# A Helical Minibinder on a Lysine-Rich Surface: The RloB Domain Case

## The target and its site

The target is an RloB domain-containing protein from the Patescibacteria group; the sequence studied may be only one domain of it. Every structure and every outcome here is computed, a model's estimate of binding rather than a laboratory measurement.

Target sequence: MKQRSINPRIYIYCNGEIAEPTYFKEFKDHLRSRTITISYNRFKGDSPWNLIKKVVAEKNALTSRSRFVDEDGDQCWCVFDVDEYWNQNPTKLKAALKLAKDNNVYLAWSNECFELWYLLHFQNLQTEIPRNHYHTKLKTHFRHLGSKAYAKNCSVFGQILEKQPVAIKNARQIYQANKVEKNPSTTVFKLVEEINKYFG

The site is mostly helical and rich in lysine: Lys53, Lys54, Lys92, Lys94, Lys98 and Lys101 all lie within it. Among them sit less polar surfaces, including Trp49, Trp86, Pro90, Ala95 and Leu97, with Thr91 near the middle of the sequence segment that contributes most.

The binder is a minibinder of 86 residues.

Starting binder: ESAARRRARRQIEQAPDNMKNMSSSEMFDYFMRLMKEIDAEAAGSSSSSSSDSEELEDEAAEIFMNAMKENGSNEFEVFDELFSRQ

Predicted complex (target, then binder):
């Protein structure tokens, strides 16, 4: 009962308030992990710069309380949609990425949105599609699974878990290092791989 | 306008002149430093919020982008180069 965990602490900070934290909480619960923490309340709706700045401050506070130890392999991850931020201010988005890199905060972005990660479980996607098409395509795929209808607030993790290896492969095929502007692209698969590495 | 915001605005006003003789990499480092100073000045204000610093941050980004264009440099190539370093 008092056995210490040999797995790293993984802190996941979500800009989204519904889909992303729900997905990762179900992932954590599936693995029965006690060292994965999902936070979104004071991080939701933030720009990437603001999100990462707050996470760096939180990482520093955790470090001062011995709740984050680099040598133990503890990790901080920010989850956010690239969405309008590249089109509105690409320079500020790239500054946010540099802030994260300089502070060893890892990024699980999705261009254009987190629903891309879900979609890659069912199909490859090589070319940009309109944002509202993600929802339509997901409704069709979940219907073919025999699942209840897809909605933004639905429980997703368990329904697509068996397809996760395919999603990782598809995400890796469209990923280009340091190209946050590439649409479609996502680094969520990197966070998923880290979780599976230690808890899977 | 608070004293902290006045100091940040003064730094922004000086940025174009300070960047004139910088390389693209130096301009980016200067821009990152300016961003951090804007946020530090905002954090020192009792009424500070993310929206208060966002305007100044956007202005700093525009100044950096314009400085890069005046030097004939591509800001995205600078970002790619910086991120490829370990």
């Amino acid at each position: 009962m008092k056995q210490r965990s040999i797995n790293p602490r993984i802190y996941i900070y979500c800009n989204g308030e519904i889909a992303e934290p729900t997905y990762f909480k179900e992932f954590k619960d599936h693995l029965r992990s006690r060292t994965i923490t999902i936070s979104y309340n004071r991080f939701k709706g933030d720009s990437p710069w603001n999100l990462i700045k707050k996470v760096v401050a939180e990482k520093n506070a955790l470090t001062s309380r011995s709740r984050f130890v680099d040598e133990d392999g503890d990790q901080c991850w920010c989850v956010f949609d690239v969405d309008e931020y590249w089109n509105q201010n690409p320079t500020k988005l790239k500054a946010a990425l540099k802030l994260a890199k300089d502070n060893n905060v890892y990024l699980a972005w999705s261009n254009e949105c987190f629903e891309l990660w879900y979609l890659l479980h069912f199909q490859n996607l090589q070319t940009e599609i309109p944002r509202n098409h993600y929802h339509t395509k997901l409704k069709t795929h979940f219907r073919h699974l025999g699942s209840k209808a897809y909605a933004k607030n639905c429980s997703v993790f368990g329904q697509i878990l068996e397809k996760q290896p395919v999603a990782i492969k598809n995400a890796r095929q469209i990923y280009q290092a340091n190209k946050v502007e590439k649409n479609p692209s996502t680094t969520v698969f990197k966070l998923v791989e880290e979780i599976n590495k230690y808890f899977g | 306008e608070s004293a902290a915001r006045r100091r940040a605005r003064r730094q922004i006003e000086q940025a174009p002149d300070n960047m004139k003789n910088m390389s693209s990499s130096e301009m980016f480092d200067y821009f990152m430093r300016l961003m951090k100073e804007i946020d530090a000045e905002a954090a020192g204000s009792s009424s500070s919020s993310s929206s208060d610093s966002e305007e100044l941050e956007d202005e700093a980004a525009e100044i950096f982008m314009n400085a890069m264009k005046e030097n004939g440099s591509n800001e995205f190539e600078v970002f790619d180069e910086l991120f490829s370093r370990q």

Its helix 2 brings Phe28, Phe31, Met32 and Met35 to the target, with Asp39 pairing with Lys53. Helix 3 offers Glu57 and Asp58 to Lys92, and Ala61 and Phe64 to Thr91. Helix 4 adds Phe76, Phe79 and Phe83, flanked by Glu75 and Asp80. This design is the first incumbent, the one each mutant must beat to replace it.

## Helix 4 and the C-terminal loop

The first mutant combines Phe64 to Ser in helix 3 with Arg85 to Asp in the C-terminal loop. Phe64 packs against target Thr91; Arg85 has no lasting contact. With both substitutions installed, the binder is predicted to prove equivalent, and the incumbent stays. Ser64 loses its contact, while Asp85 forms a salt bridge with target Lys101. The new charge pair perhaps offsets the lost packing.

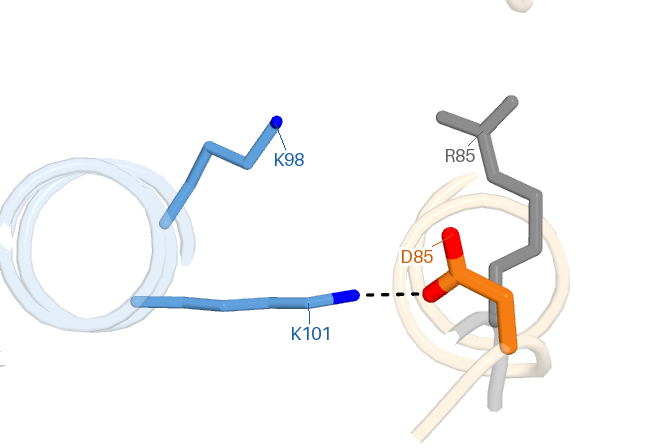
Arg85 to Asp near target Lys98 and Lys101, with the old side chain gray, the new one orange and the target's residues blue. In every panel, a dashed line is a polar contact in that particular model; the text follows the consensus of the predictions, so the two can differ.

The next mutant carries Phe76 to Met and Phe79 to Glu, both in helix 4. Phe76 packs on target Trp86 and Pro90, Phe79 on Thr91 and Lys94. Seemingly, the variant's predicted affinity is the same as the incumbent's, which is retained. The binder settles into a shifted pose: Glu79 pairs with Lys101, Met76 keeps only a backbone hydrogen bond to Lys94, and Phe83 gives up Leu97 and Lys98. New charge pairing may compensate for the lost aromatic packing.

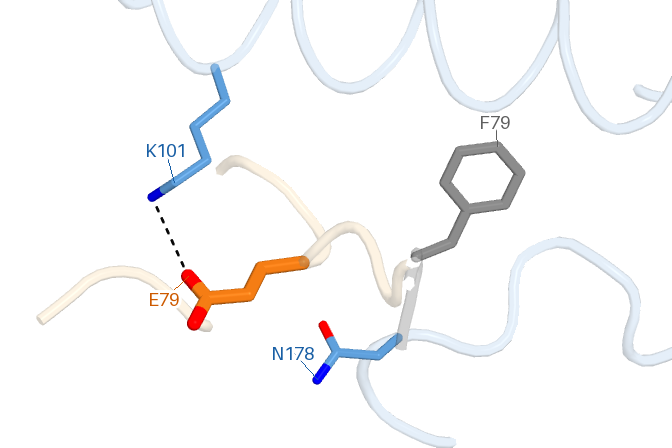
Phe79 to Glu near target Lys101 and Asn178, with the old binder laid onto the new pose.

Helix 4 changes again with Glu75 to Asn and Phe76 to Ile. Glu75 hydrogen-bonds to target Thr91, and Phe76 packs on Trp86 and Pro90. Relative to the incumbent, the pair is predicted to leave complex formation unaffected, so nothing is carried forward. Asn75 preserves the hydrogen bond, and Ile76 still covers Trp86 and Pro90 while reaching Lys94. Both replacements probably keep enough of the original character, one polar and one hydrophobic.

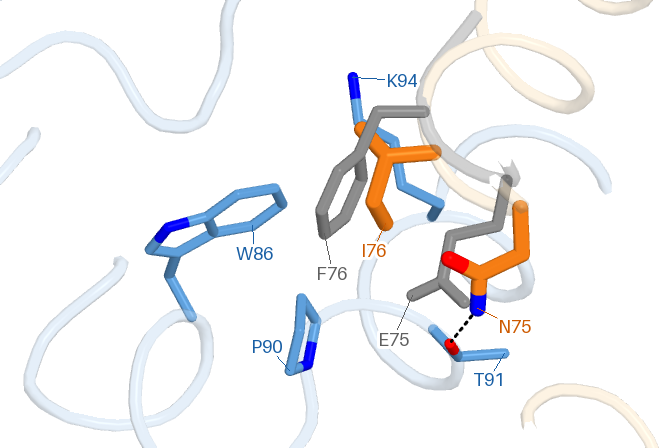
Glu75 to Asn and Phe76 to Ile near target Trp86, Pro90, Thr91 and Lys94.

## The acidic and hydrophobic faces of helices 2 and 3

This mutant joins Asp39 to Tyr in helix 2 with Ser50 to His in helix 3. Asp39 makes a salt bridge with target Lys53 and a hydrogen bond to Trp49; Ser50 has no steady contact. The computed call on binding is strongly unfavorable, and the incumbent stands. The model gives no trustworthy placement for the new side chains, but tyrosine cannot supply the negative charge that Lys53 loses, a likely part of the cost.

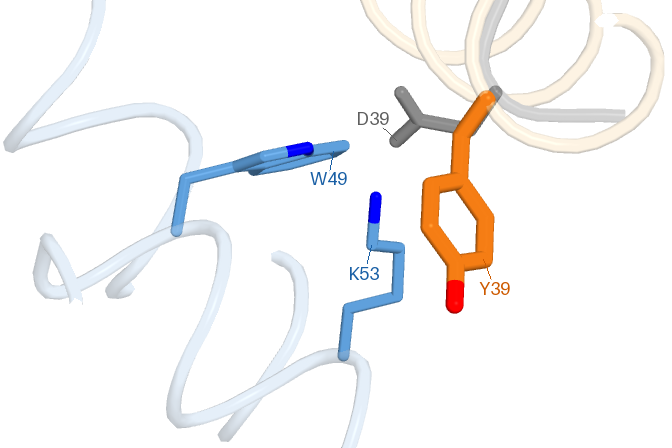
Asp39 to Tyr near target Trp49 and Lys53, with the variant laid onto the earlier pose.

Next come Phe28 to Met in helix 2 and Phe64 to Trp in helix 3. Phe28 packs on target Lys98, Phe64 on Thr91. Summary for the pair: a predicted setback, and neither is kept. The new contacts cannot be read reliably. Both replacements remain hydrophobic, so polarity does not explain the result; a poorer fit in size or shape is possible.

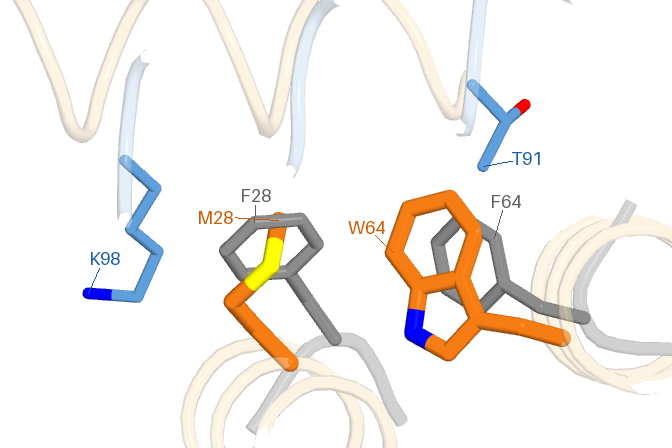
Phe28 to Met and Phe64 to Trp near target Thr91 and Lys98.

Helix 3 then takes Glu54 to Lys and Phe64 to Asn. Glu54 only grazes target Lys92, while Phe64 packs on Thr91. With these installed, the binder is expected to prove inferior, and the incumbent remains. The modelled interface is too uncertain for its contacts to be described. A positive charge near Lys92 would plausibly be unwelcome, though the loss of Phe64 may matter as well.

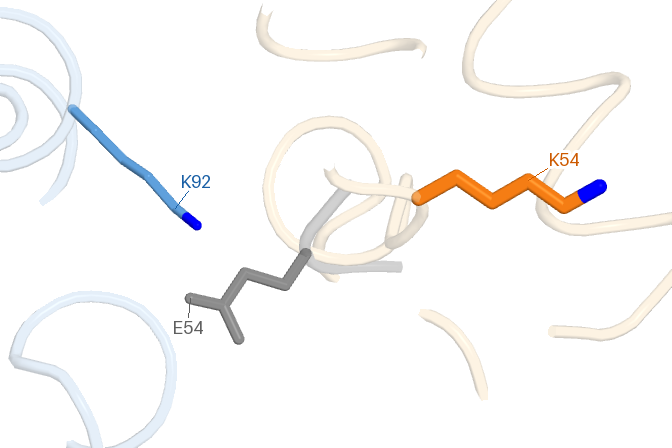
Glu54 to Lys near target Lys92, with the variant laid onto the earlier pose.

The following mutant pairs Asp58 to Glu in helix 3 with Phe79 to Ala in helix 4. Asp58 forms a salt bridge with target Lys92; Phe79 packs on Thr91 and Lys94. Seemingly, predicted affinity is far lower than the incumbent's, which is unchanged. No dependable new contacts emerge. Glutamate retains the negative charge, so the removal of the large phenylalanine side chain is the more obvious suspect, though the two effects are not separated.

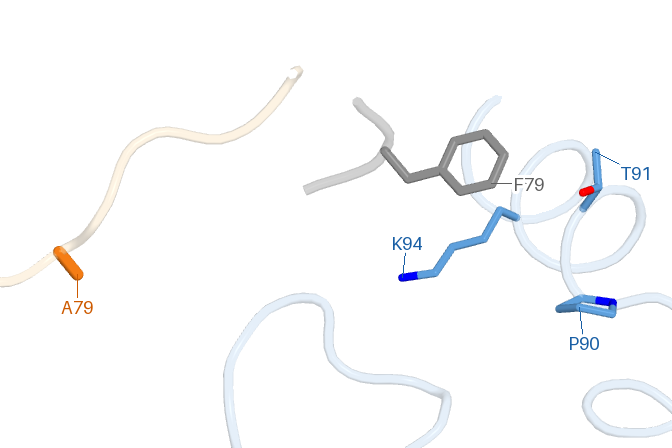
Phe79 to Ala near target Pro90, Thr91 and Lys94, with the variant laid onto the earlier pose.

## The start of helix 3 and the end of helix 4

Two serines change here: Ser50 to Glu in helix 3 and Ser84 to Asn in the C-terminal loop. Neither has a steady contact with the target. Relative to the incumbent, the pair is predicted to favor complex formation, and this mutant becomes the new incumbent. Glu50 forms a salt bridge with target Lys54, despite lying near the like-charged Asp46, and Asn84 hydrogen-bonds to Lys101. Idle positions gain polar partners, which probably helps; the share of each is unknown.

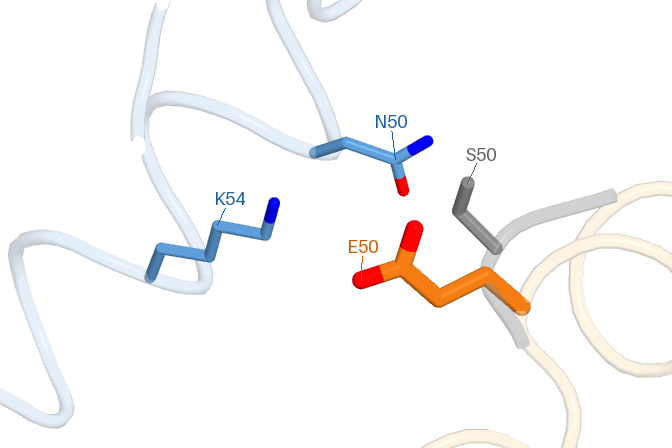
Ser50 to Glu near target Asn50 and Lys54.

On this background, Asp58 becomes Tyr and Asp80 becomes Trp. Asp58 pairs with target Lys92; Asp80 pairs with Lys94 and Lys179, though close to the like-charged Glu181. The computed call is unfavorable, and both substitutions are dropped. Their new contacts are not resolved with confidence. Two negative charges disappear from a lysine-rich surface, a plausible reason for the decline.

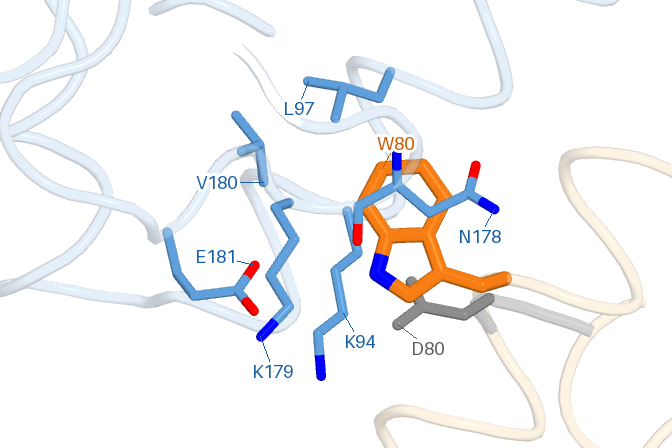
Asp80 to Trp near target Lys94, Leu97, Asn178, Lys179, Val180 and Glu181.

Helix 4 now receives Leu82 to Glu and Phe83 to Ser. Leu82 has a marginal contact with target Lys98, whereas Phe83 packs on Leu97, Lys98, Lys101 and Asn178. Summary for the pair: a large predicted setback, with the incumbent retained. The new arrangement is not reliably modelled. Serine is too small and polar to replace phenylalanine's broad packing, which likely weighs heavily.

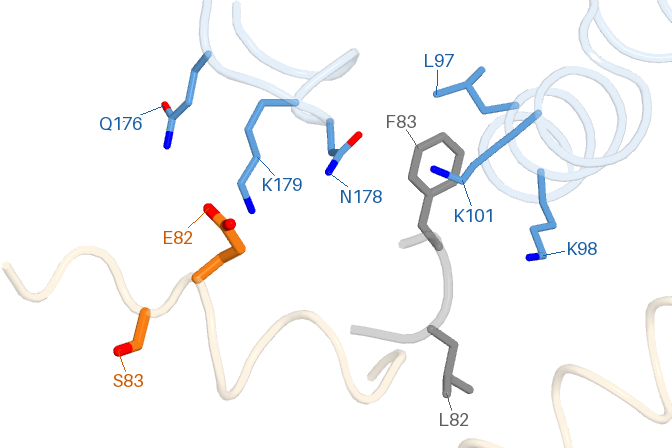
Leu82 to Glu and Phe83 to Ser near target Leu97, Lys98, Lys101, Gln176, Asn178 and Lys179.

Another helix 4 mutant has Phe76 to Lys and Phe79 to Val. Phe76 packs on target Trp86 and Pro90; Phe79 now packs on Lys94, Ala95 and Lys98. With both installed, the binder is predicted to prove inferior, and the incumbent stays. Lys76 keeps Trp86 but loses Pro90, and Val79 keeps only Lys94. The smaller hydrophobic contact is a likely cause.

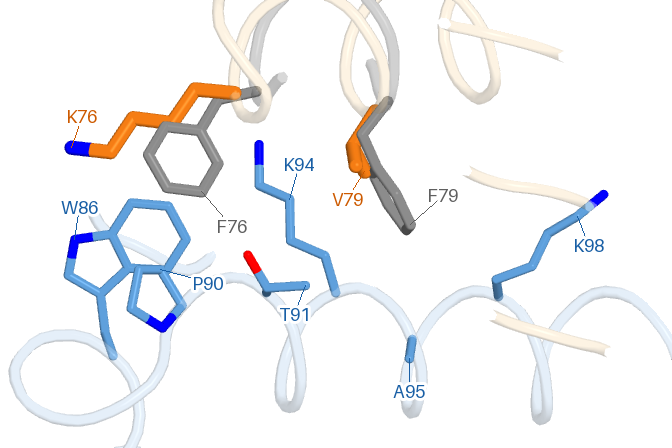
Phe76 to Lys and Phe79 to Val near target Trp86, Pro90, Thr91, Lys94, Ala95 and Lys98.

Met35 to His in helix 2 comes together with Phe79 to Ile in helix 4. Met35 packs on target Trp49 and Lys92; Phe79 packs on Lys94, Ala95 and Lys98. Seemingly, the predicted affinity is far lower than the incumbent's, and neither substitution survives. The model cannot settle the new contacts. Histidine is more polar than methionine, and isoleucine lacks phenylalanine's aromatic ring; either could contribute.

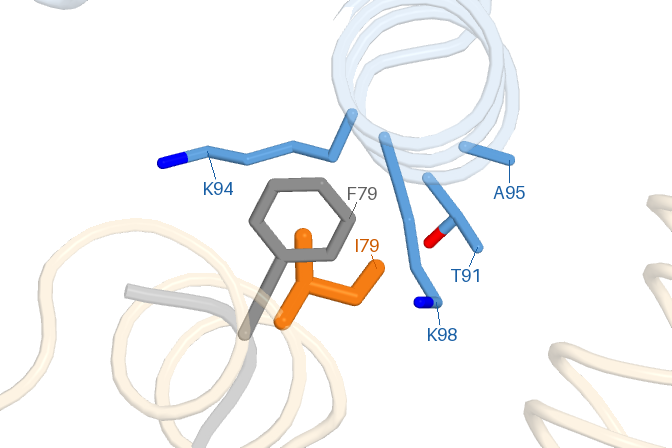
Phe79 to Ile near target Thr91, Lys94, Ala95 and Lys98.

## Helix 3 and the end of helix 4

Ala61 to Val in helix 3 accompanies Asn84 to Asp in the loop. Ala61 packs on target Thr91, and Asn84 hydrogen-bonds to Lys101. Relative to the incumbent, the pair is predicted to favor complex formation strongly, and it is carried forward as the new incumbent. Val61 reaches Lys92 as well as Thr91, and Asp84 turns the hydrogen bond into a salt bridge with Lys101. Added hydrophobic bulk and a matched charge are both plausible contributors.

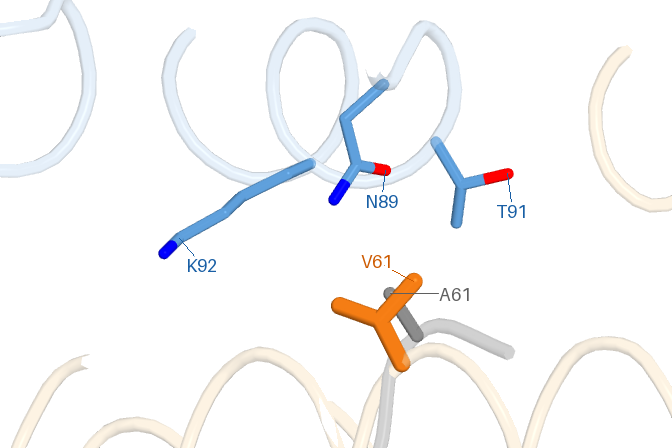
Ala61 to Val near target Asn89, Thr91 and Lys92.

The next mutant has Val61 to Gln and Phe83 to Asp. Val61 packs on target Thr91 and Lys92; Phe83 packs on Leu97, Lys98, Lys101 and Asn178, and its backbone hydrogen-bonds to Lys98. The computed call is strongly unfavorable, and the incumbent holds. The resulting interface is too uncertain to interpret. Both substitutions replace hydrophobic side chains with polar ones, probably at the expense of packing.

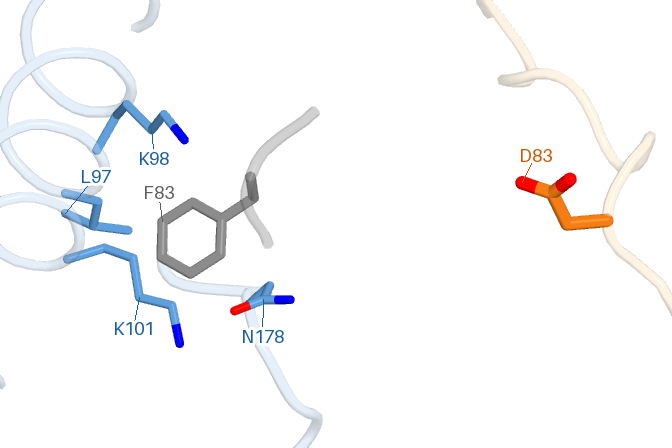
Phe83 to Asp near target Leu97, Lys98, Lys101 and Asn178, with the variant laid onto the earlier pose.

Phe76 to Leu and Phe83 to Glu follow in helix 4. Phe76 packs on target Trp86 and Pro90, while Phe83 has the same contacts as before. Summary for the pair: a large predicted setback, and neither is adopted. Leu76 holds Trp86 and Pro90 and adds Thr91, but Glu83 retains only a backbone hydrogen bond, now to Lys101. Asp84 also loses its salt bridge with Lys101. The lost packing at position 83 is the likelier problem.

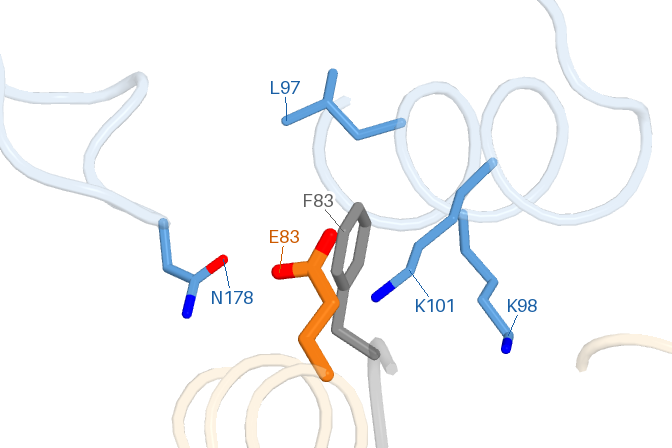
Phe83 to Glu near target Leu97, Lys98, Lys101 and Asn178.

Helix 3 takes Glu54 to Lys with Phe64 to Trp. Glu54 barely meets target Lys92, and Phe64 packs on Thr91. With these installed, the binder is predicted to prove far inferior, leaving the incumbent in place. Trp64 still packs on Thr91, but the binder's Lys54 finds no steady partner, and Glu50 loses its salt bridge with the target's Lys54. Added positive charge on an already lysine-rich surface may be responsible.

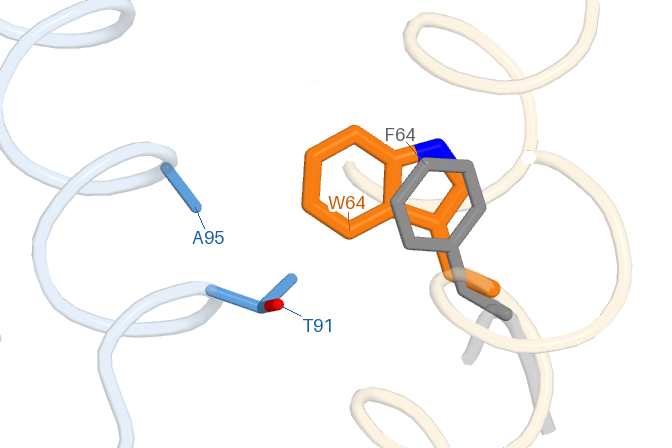
Phe64 to Trp near target Thr91 and Ala95.

## Helix 2 and its meeting with helix 4

In helix 2, Phe28 becomes Trp and Met32 becomes Thr. Phe28 packs on target Lys98; Met32 packs on Ala95 and Lys98. Seemingly, the predicted affinity is far lower than the incumbent's, which stays. No firm contacts can be assigned to the newcomers. Threonine is smaller and more polar than methionine, so reduced packing is a reasonable inference.

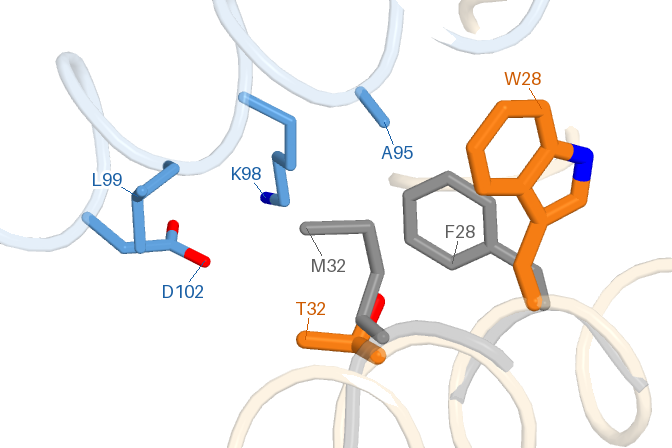
Phe28 to Trp and Met32 to Thr near target Ala95, Lys98, Leu99 and Asp102.

The last mutant combines Lys36 to Gln in helix 2 with Phe76 to Leu in helix 4. Lys36 packs on target Leu99 and forms a salt bridge with Asp102; Phe76 packs on Trp86 and Pro90. Relative to the incumbent, the pair is predicted to favor complex formation, and it is carried forward. Gln36 keeps Leu99 but gives up the salt bridge; Leu76 exchanges Trp86 for Thr91 and keeps Pro90. Met32 also regains Leu99. These contacts do not clearly explain the gain.

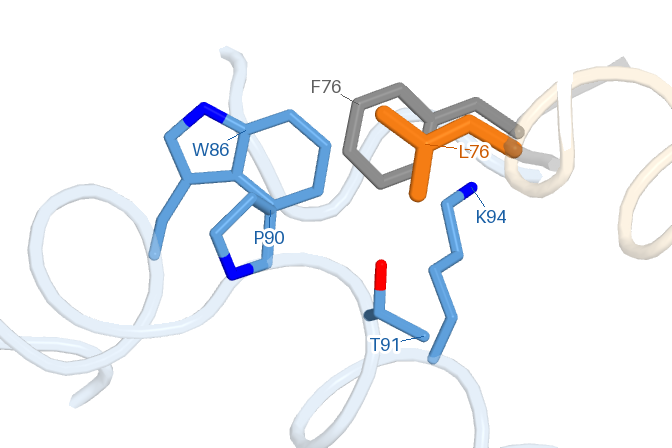
Phe76 to Leu near target Trp86, Pro90, Thr91 and Lys94.

This last mutant is the overall best, predicted to be far better than the starting design. It differs from it by Lys36 to Gln, Ser50 to Glu, Ala61 to Val, Phe76 to Leu and Ser84 to Asp.

Final binder: ESAARRRARRQIEQAPDNMKNMSSSEMFDYFMRLMQEIDAEAAGSSSSSESDSEELEDEAVEIFMNAMKENGSNELEVFDELFDRQ

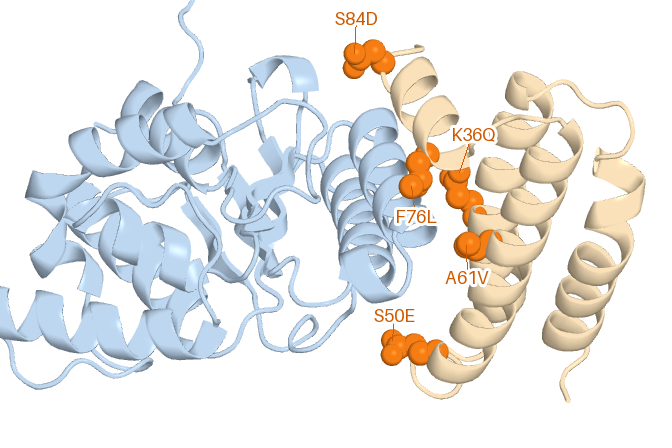
The whole final complex, with the target pale blue, the binder pale orange and the side chains that differ from the start shown as orange spheres.

## What this surface asks of a binder

The predictions favor a hydrophobic core ringed by acids. Phe83 is the clearest anchor, packing on target Leu97, Lys98 and Lys101: serine, aspartate and glutamate there each accompany a large predicted loss, though always beside a second substitution. Phe79 also appears worth keeping. Alanine, valine and isoleucine all coincide with losses, while glutamate is tolerated only in a shifted pose alongside Phe76 to Met.

Position 76 is more permissive. Methionine and isoleucine appear in neutral pairs, and leucine in both a losing pair and the final design; lysine appears only in a losing one. Valine at 61 suits Thr91 and Lys92. Hydrophobic side chains at 28, 32 and 35 remain the safer choice, but their individual weight is untested. Phe64 is ambiguous, since its replacements span neutral to strongly unfavorable pairs.

Around this core, the lysines call for negative charge: Asp39 for Lys53, Glu50 for Lys54, Glu57 and Asp58 for Lys92, Asp80 for Lys94, and Asp84 for Lys101. The predictions caution against polar side chains at 83, against lysine at 54, and against giving up the acids at 39, 58 and 80, with the reservation that paired substitutions leave each one's share unresolved.